# Reading a Helical Binder Against Interferon Tau

## The site and the starting binder

Trp132 is the only tryptophan in this binding site. It lies on a helix of the target, interferon tau from Siluroidei, the catfish suborder. Around it the surface is mixed: Ile79 is greasy, Arg78 is basic, and Glu74, Glu82, Glu126, Asp137 and Glu141 are acidic. A loop from Phe115 to His122 borders the helices.

Target sequence: MLITRYFFLWLLICPAVFSRCSNNQQQKRTREIIQKLCGLGEMRPVRCKSEAEDMKVQSPKFPKQEESRLLVLEMSYRIVSELLMKNASTEWKSSELQQLRDLLGHQRQFYTTCFPVASSTHAEVENWSAFWSSLSDFLSEKSFSACAWESARPVILQVMRGFYRSTTKSPKPIRSC

The starting binder was a 75-residue minibinder. Its second helix supplied most of the contacts, helped by a loop and a third helix.

Starting binder sequence: NNQAQFQALLAEARALLAQARASSGEESRFLLRLAILEYYYIHFAFGRKGIPDTPENRRALEEFKEALKEFAKSQ

Predicted complex (target, then binder):
């Protein structure tokens, strides 16, 4: 009987589901995330030098195994979106921050729903959860201050540029910073 | 109560694994992926979001991780 296949095919035909899984849109959103992060303000402002010198958190290597890569991508978009939801710098324009959160949410949805592969936990993915924990601890220890966020923003940018390079076959230069 | 928040998160993750075990094919694999993603979120959240990072809670999370690994091997 084709009832289960019909239901599944019906979901694939739905325009909202189909547009959700476009790899071209994923790549465009990744570029837009980088552009938004760059456009929030001047990079590494001198007034925040003290906080920037305290930033010791470094991202792990991006996983080579596709399954681990997909888990890292979904986890990372979820965590950054949540950190920005309640704790973002009050110096950033609310409209730009909301557009950034929306882009991150769409990226999370893409990596959650568009890949049917799952097999196990991986130590390299746990290294990424530990990295995000350390970044969150840095922000929390500095009371999520504007300068703490200006010290975290370049780290998040570096991560997003790595994601763009790893998920895009012919990456375009991004000139906004 | 922050311990109640941990128990709720872990219960949701365990329910996803139970649903994966009760399913088959692509649905089971998708549900397992969701359970694994919840594991990584809880792992991130210890000491943050008000979740207590205690030896007991870490043991419970590690037991869940082993259950995920065991089911994944059976696939």
């Amino acid at each position: 009987m084709l009832i289960t296949r019909y239901f599944f095919l019906w979901l694939l035909i739905c325009p909202a589901v189909f547009s959700r899984c476009s790899n071209n849109q994923q790549q465009k959103r990744t570029r837009e995330i980088i552009q938004k992060l760059c456009g929030l303000g001047e990079m590494r402002p001198v007034r925040c030098k003290s906080e920037a010198e305290d930033m010791k958190v470094q991202s792990p290597k991006f996983p080579k195994q596709e399954e681990s890569r997909l888990l890292v991508l979904e986890m990372s978009y979820r965590i950054v979106s949540e950190l920005l939801m309640k704790n973002a710098s009050t110096e950033w324009k609310s409209s730009e921050l909301q557009q950034l959160r929306d882009l991150l949410g769409h990226q999370r949805q893409f990596y959650t729903t568009c890949f049917p592969v799952a097999s196990s936990t991986h130590a390299e993915v746990e290294n990424w959860s530990a990295f995000w924990s350390s970044l969150s601890d840095f922000l929390s220890e500095k009371s999520f201050s504007a300068c703490a966020w200006e010290s975290a923003r370049p780290v998040i940018l570096q991560v997003m540029r790595g994601f763009y390079r790893s998920t895009t076959k012919s990456p375009k230069p991004i000139r906004s910073c | 109560n922050n311990q109640a928040q941990f128990q709720a998160l872990l219960a949701e993750a365990r329910a996803l694994l139970a649903q994966a075990r009760a399913s088959s094919g692509e649905e089971s694999r998708f549900l397992l992926r969701l359970a694994i993603l919840e594991y990584y979120y809880i792992h991130f959240a210890f000491g943050r979001k008000g979740i207590p990072d205690t030896p007991e809670n870490r043991r419970a999370l590690e037991e869940f991780k082993e259950a995920l690994k065991e089911f994944a091997k059976s696939q």

Every structure and every binding outcome below was computed, not measured; the effects are plausible, but they remain predictions.

Each candidate was compared with the template, the best design so far.

## The central face of helix 2

Change: Y40F/E26D. Predicted effect on the binder's hold on the target: looser. The template was kept. Binder Tyr40 had rested against target Thr121, Val125 and Glu126, while its side chain hydrogen-bonded to the backbone of His122. Phe40 kept the packing and added Met75, but lost that bond, probably because phenylalanine has no hydroxyl. Residue 26 made only marginal contact before and none after.

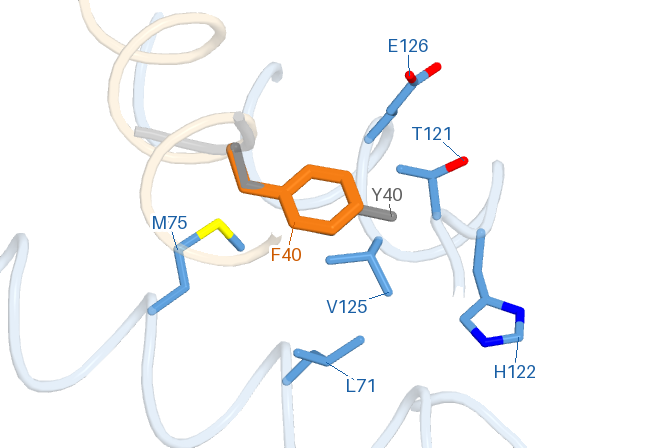
Close-up of Y40F, with the old side chain gray, the new one orange and target residues including Met75, Thr121, His122 and Glu126 blue. Each close-up shows one of several predicted models, with close polar atoms joined by dashes; the text goes by what most predictions agree on, which may be fewer bonds.

Once L37F/K69A was made, the binder was predicted to grip the target far more loosely than the template did, so neither replacement was carried forward. Binder Leu37 had nestled against target Leu71 and Glu74. Phe37 shifted to Glu74, Met75 and Arg78, perhaps because its ring was too bulky for the place beside Leu71. Lys69 had only grazed Ser120 and Thr121, and Ala69 lost even that. The contacts do not account for so large a drop.

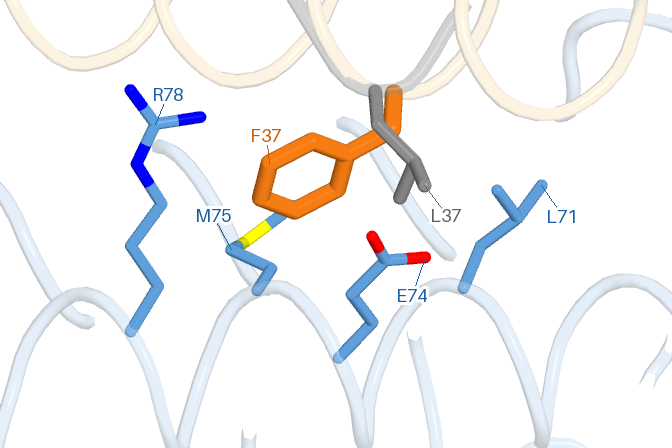
Close-up of L37F beside target residues Leu71, Glu74, Met75 and Arg78.

The replacements H43Y/F44Q appeared, in the predictions, to impair binding to the target severely, and the template stood. Binder His43 had hydrogen-bonded to Ser129 and lain against Glu126. Phe44 had filled a patch formed by Ile79, Trp132, Ser133 and Ser136, with its backbone bonded to Ser133. The candidate could not be placed reliably, so its new contacts are unknown. A polar glutamine was probably a poor substitute for an aromatic ring beside Ile79 and Trp132.

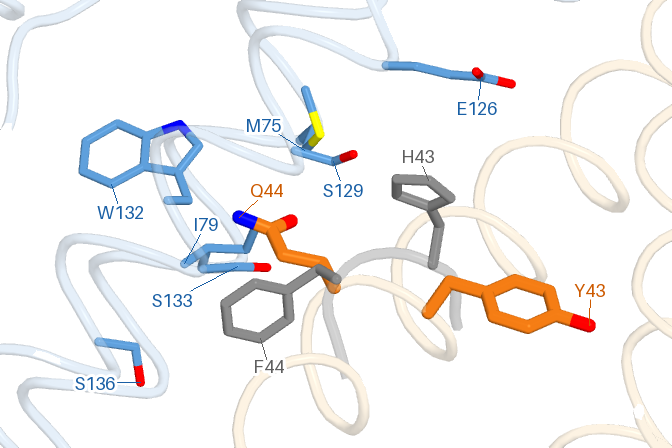
Close-up of H43Y and F44Q, laid onto the earlier design's pose, near target residues Ile79, Glu126, Ser129 and Trp132.

Our model suggested that Y41G/F44L strongly hindered recognition of the target; the template was unchanged. Binder Tyr41 had packed against Arg78 and Glu82 and hydrogen-bonded to Glu82, while Phe44 occupied the Trp132 patch. Again the modelled placement was unreliable. Glycine has no side chain with which to replace tyrosine's contacts, a likely part of the loss, though the share due to F44L cannot be separated.

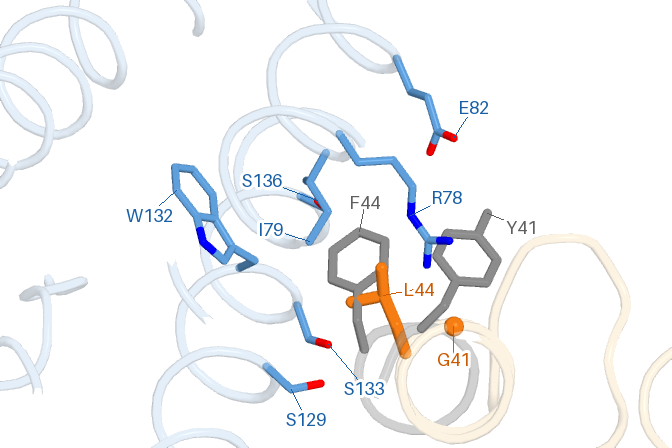
Close-up of Y41G and F44L near target residues Arg78, Ile79, Glu82 and Trp132.

## The start of helix 2 and its neighbors

Under the Q5R/F30R variant, interaction with the target was predicted to be favoured, and both replacements entered the template. Residue 5 touched nothing consistently before or after. Phe30 had brushed target Thr112 and Thr113; Arg30 brushed Pro116 and Val117 instead. Elsewhere, binder Arg33 gained a salt bridge with Glu74 and a side-chain hydrogen bond to the backbone of Phe115, and Leu32 met Ser119. Tyr39 and Lys65 both lost contact with Thr121. The gains at Arg33 may have helped, but both had also appeared with L37F/K69A, so they cannot be the whole explanation.

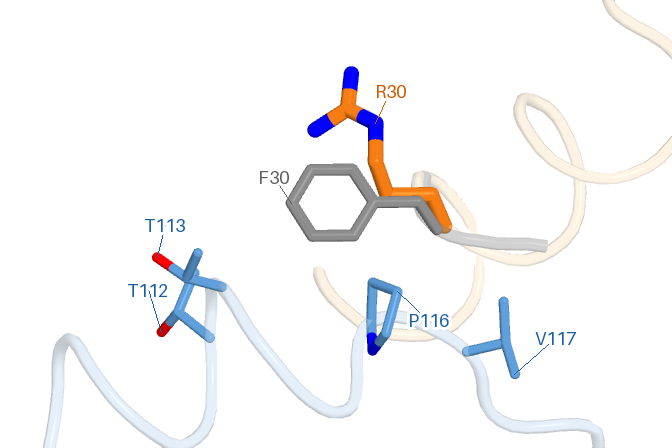
Close-up of F30R near target residues Thr112, Thr113, Pro116 and Val117.

It would seem that R29N/L68Q left predicted affinity for the target much lower, and the template was retained. Binder Arg29 had lain against Val117, and Leu68, on helix 3, against Thr121. No dependable placement emerged for the candidate. Asparagine is shorter than arginine and may not have reached Val117, but the two lost contacts were modest and do not explain the size of the fall.

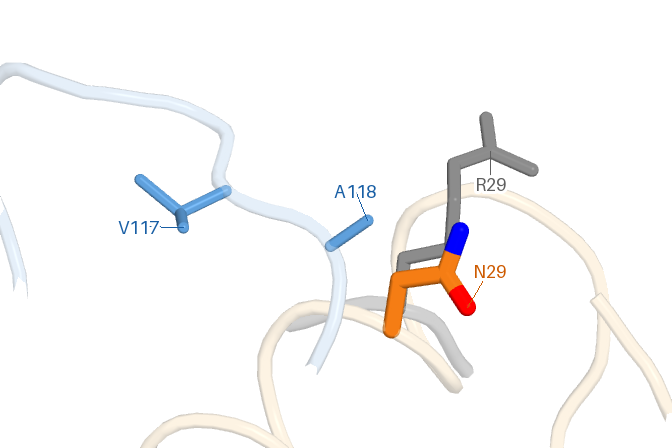
Close-up of R29N near target residues Val117 and Ala118.

## From Tyr39 to the loop

Change: Y39L/R48Q. Predicted effect on the binder's hold on the target: much looser. The template did not change. Binder Tyr39 had packed against Glu126 and hydrogen-bonded to it; Leu39 merely skimmed Thr121. Arg48 had paired with Asp137 and bonded to Ser136, and Gln48 kept only the bond to Ser136. His43 also lost its contacts with Glu126 and Ser129. Leucine cannot hydrogen-bond through its side chain, which probably weakened the hold on Glu126.

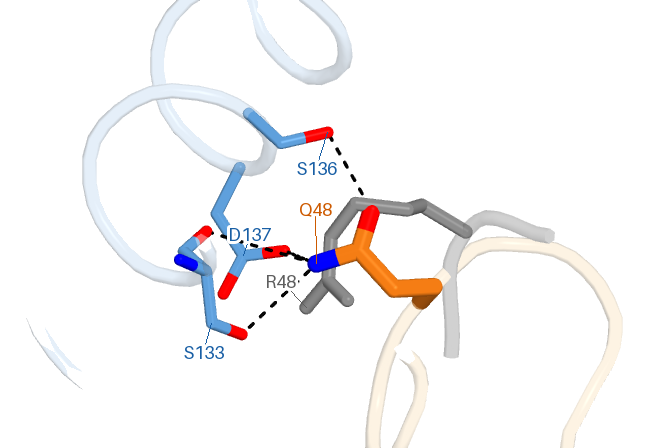
Close-up of R48Q near target residues Ser133, Ser136 and Asp137.

Once E26S/K49S was made, the binder was predicted to grip the target more loosely than the template did, and the template was kept. Binder Lys49 had formed a salt bridge with Glu82, whereas Ser49 found no lasting partner. Residue 26 stayed at the margin, moving from Val117 to Pro116. The likeliest reason is that serine, short and uncharged, left the place at 49 empty.

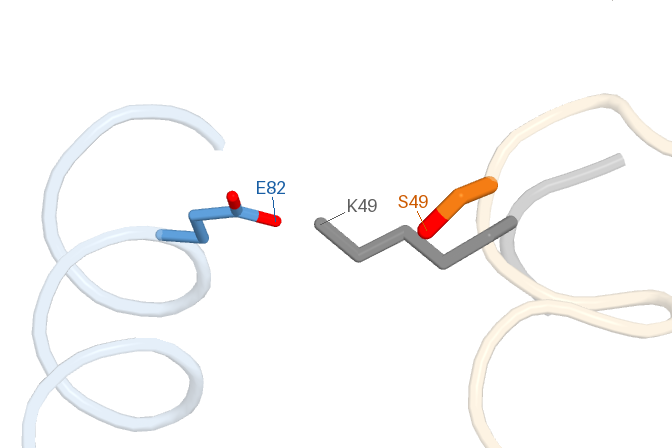
Close-up of K49S near target residue Glu82.

## Position 33 and the target loop

The replacements R33L/E38D appeared, in the predictions, to impair binding to the target severely, so the template remained. Binder Arg33 had joined Glu74 by a salt bridge, bonded to the backbone of Phe115 and packed along Phe115 to Ala118. Leu33 kept only slight contact with Leu71, Val117 and Ala118. Asp38 still held the salt bridge with Arg78 that Glu38 had made. The loss of positive charge opposite Glu74 is therefore the likelier cause, though the pair was tested together.

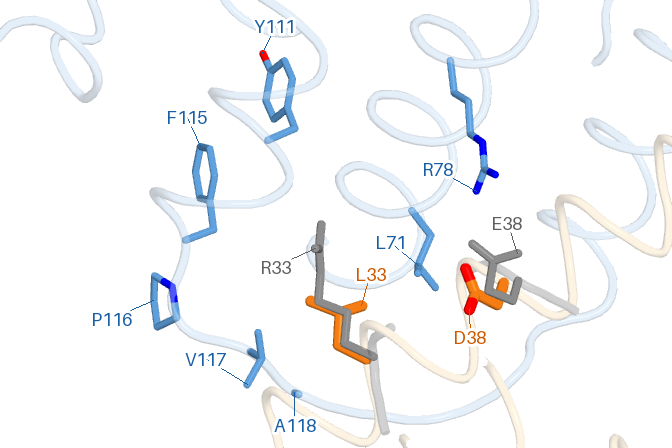
Close-up of R33L and E38D near target residues Leu71, Arg78, Phe115 and Val117.

Our model suggested that R33M/Y41M strongly hindered recognition of the target, and the template stayed in place. Binder Arg33 still had its links to Glu74 and the loop, and Tyr41 its packing on Arg78 and Glu82 and its hydrogen bond to Glu82. The candidate's placement was too uncertain to read. Methionine carries no charge to pair with Glu74, a plausible reason for part of the loss; Y41M may have supplied the rest.

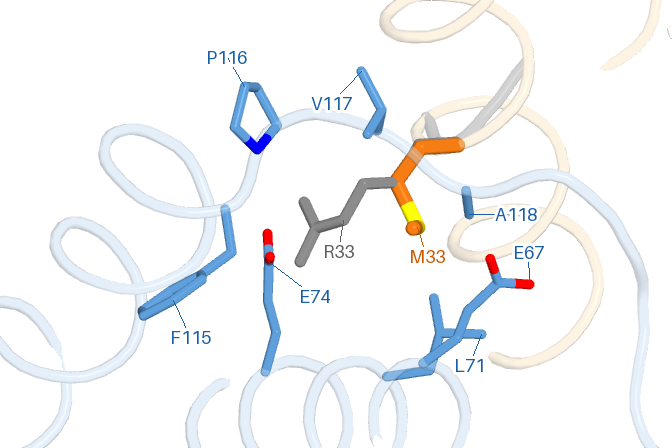
Close-up of R33M, laid onto the earlier design's pose, near target residues Glu74, Phe115, Pro116 and Val117.

Under the R33K/K49V variant, interaction with the target was predicted to be favoured, and both replacements joined the template. Lys33 kept the salt bridge with Glu74, and its side chain bonded to the backbones of Tyr111 and Phe115. Val49 gave up the salt bridge with Glu82 but packed against Ser140 and Phe144. The binder's Phe46 backbone also bonded to Ser133, while Ile36 lost Leu71. Charge kept at 33 and a greasy contact gained at 49 may both have contributed.

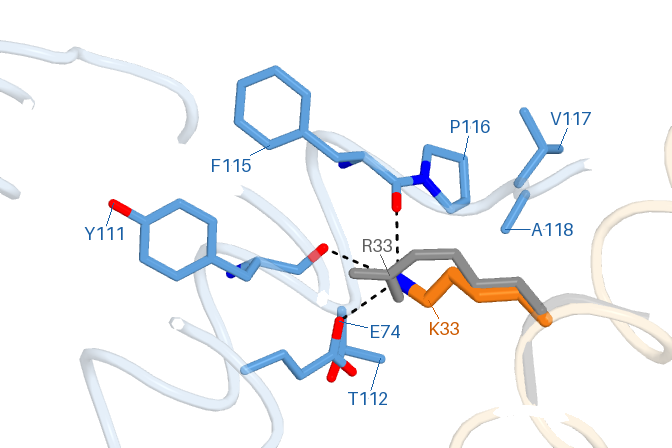
Close-up of R33K near target residues Glu74, Tyr111, Phe115 and Val117.

## Helix 2 and the loop revisited

It would seem that E38D/Y40D left predicted affinity for the target much lower; the template was unchanged. Binder Glu38 had paired with Arg78, and Tyr40 had packed on Met75, Thr121, Val125 and Glu126 while bonding to the backbone of His122. The new arrangement could not be modelled with confidence. Aspartate at 40 is small and negatively charged, probably ill suited to a place beside Glu126. Asp38 had kept its salt bridge in an earlier candidate, so Y40D is the stronger suspect, not a proven one.

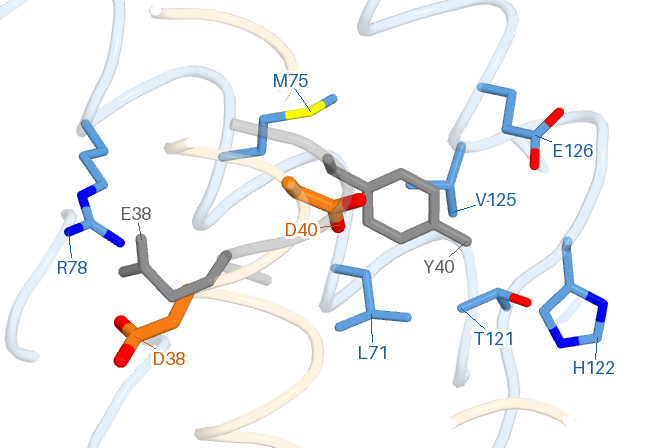
Close-up of E38D and Y40D near target residues Met75, Arg78, His122 and Glu126.

Change: R5S/F46I. Predicted effect on the binder's hold on the target: neither tighter nor looser. The template kept Arg5 and Phe46. Arg5 had sat near Lys86, a like charge, and Ser5 removed that clash. Ile46 lost the backbone bond to Ser133, and Arg48 lost Glu141. In exchange, the backbones of Tyr40 and Phe44 bonded to Ser129. Gains and losses may simply have offset one another.

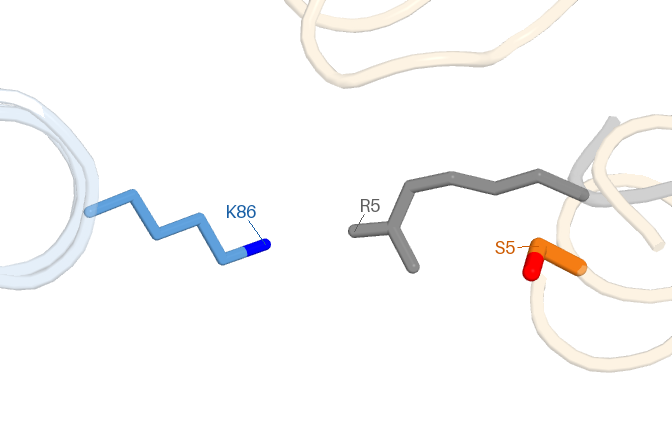
Close-up of R5S near target residue Lys86.

Once I36L/R48Q was made, the binder was predicted to grip the target about as tightly as the template did, and the template was retained. Leu36 kept Ile36's contacts with Ser120 and Thr121, as expected of a side chain so similar in size and greasiness. Arg48 had formed a salt bridge with Glu141; Gln48 instead bonded to Ser140 and the backbone of Glu141. R48Q was evidently tolerable here, which shifts suspicion for the earlier Y39L/R48Q loss toward Y39L, although the template had since changed.

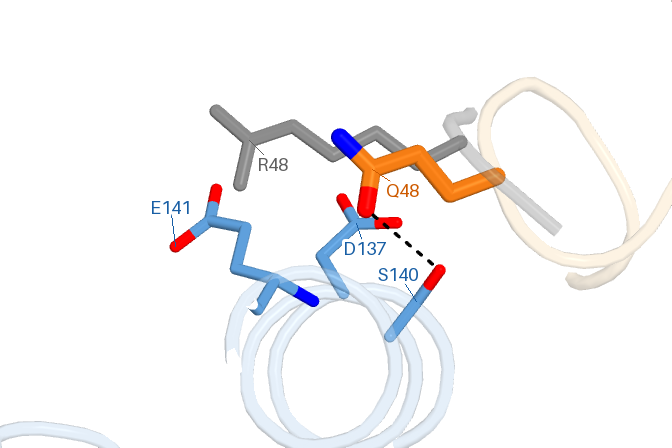
Close-up of R48Q near target residues Asp137, Ser140 and Glu141.

The replacements I36W/Y41T appeared, in the predictions, to impair binding to the target severely, and the template stood. Trp36 kept Thr121 but lost Ser120. Thr41 only skimmed Arg78 and lost the hydrogen bond to Glu82. Nearby, Tyr39 let go of Glu126, and Tyr40 exchanged its bond to the His122 backbone for bonds to Thr121 and Glu126. Threonine is probably too small to do tyrosine's work at 41, but the bulk of Trp36 may also have disturbed the helix.

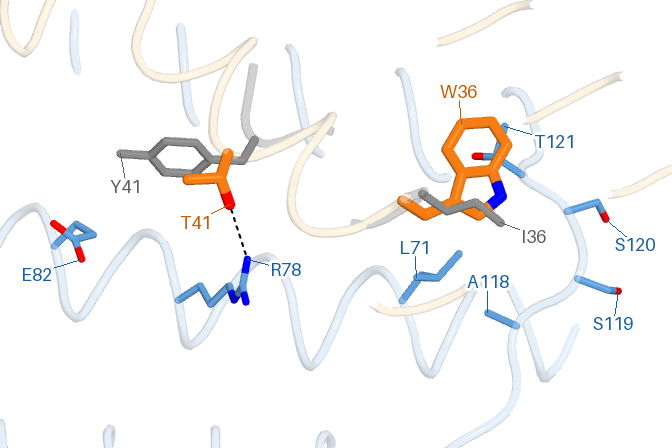
Close-up of I36W and Y41T near target residues Arg78, Glu82, Ser120 and Thr121.

Our model suggested that L32Y/H43F strongly hindered recognition of the target, and the template was kept. Binder Leu32 had touched Ser119. His43 had bonded to Glu126 and Ser129 and packed against Glu126 and Ala130. No trustworthy placement was obtained. Phenylalanine cannot make histidine's side-chain hydrogen bonds, a likely contributor, though L32Y cannot be excluded.

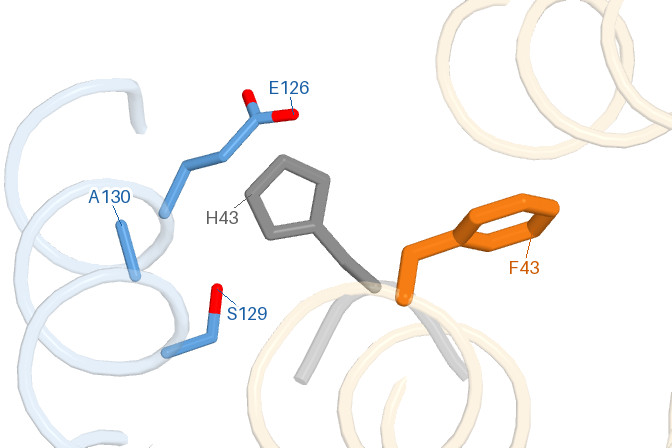
Close-up of H43F, laid onto the earlier design's pose, near target residues Glu126, Ser129 and Ala130.

## The best design and what the site asks for

The best design was the template carrying Q5R, F30R, R33K and K49V. It was predicted to bind far better than the starting binder, with a confidently modelled interface.

Final binder sequence: NNQARFQALLAEARALLAQARASSGEESRRLLKLAILEYYYIHFAFGRVGIPDTPENRRALEEFKEALKEFAKSQ

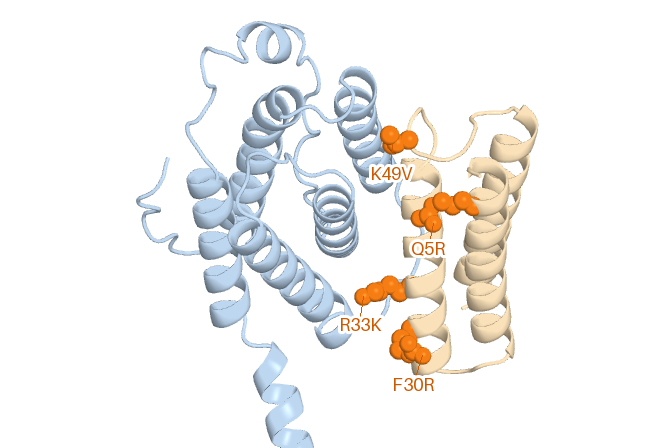
The whole final complex, with the target pale blue, the binder pale orange and the side chains that differ from the start shown as orange spheres.

The predictions favor a second helix whose side chains match a mixed surface. Position 33 wants a positive charge that can reach Glu74 and the loop backbone: arginine and lysine both served, while the candidates with leucine or methionine fell far behind. Position 40 wants tyrosine, which offers both a ring and a hydroxyl; phenylalanine and aspartate each came with losses. Tyrosine is also favored at 41, where glycine, methionine and threonine all accompanied large losses, and at 39, facing Glu126. Phe44 suits the Trp132 patch, His43 suits Glu126 and Ser129, and Leu37 suits Leu71. Glu38 pairs with Arg78; aspartate could keep that pairing, but was never tested alone.

Other places are more forgiving. Leucine could stand in for isoleucine at 36, and glutamine for arginine at 48, without a predicted cost in the later template. At 49, valine's greasy contact appears to be a workable alternative to lysine's salt bridge, whereas serine offered neither.

What to avoid, on this evidence, is an uncharged side chain at 33, a small one at 41, or the loss of polar groups facing Glu126. Because replacements were made in pairs, these lessons are best held as strong suspicions, each worth testing singly.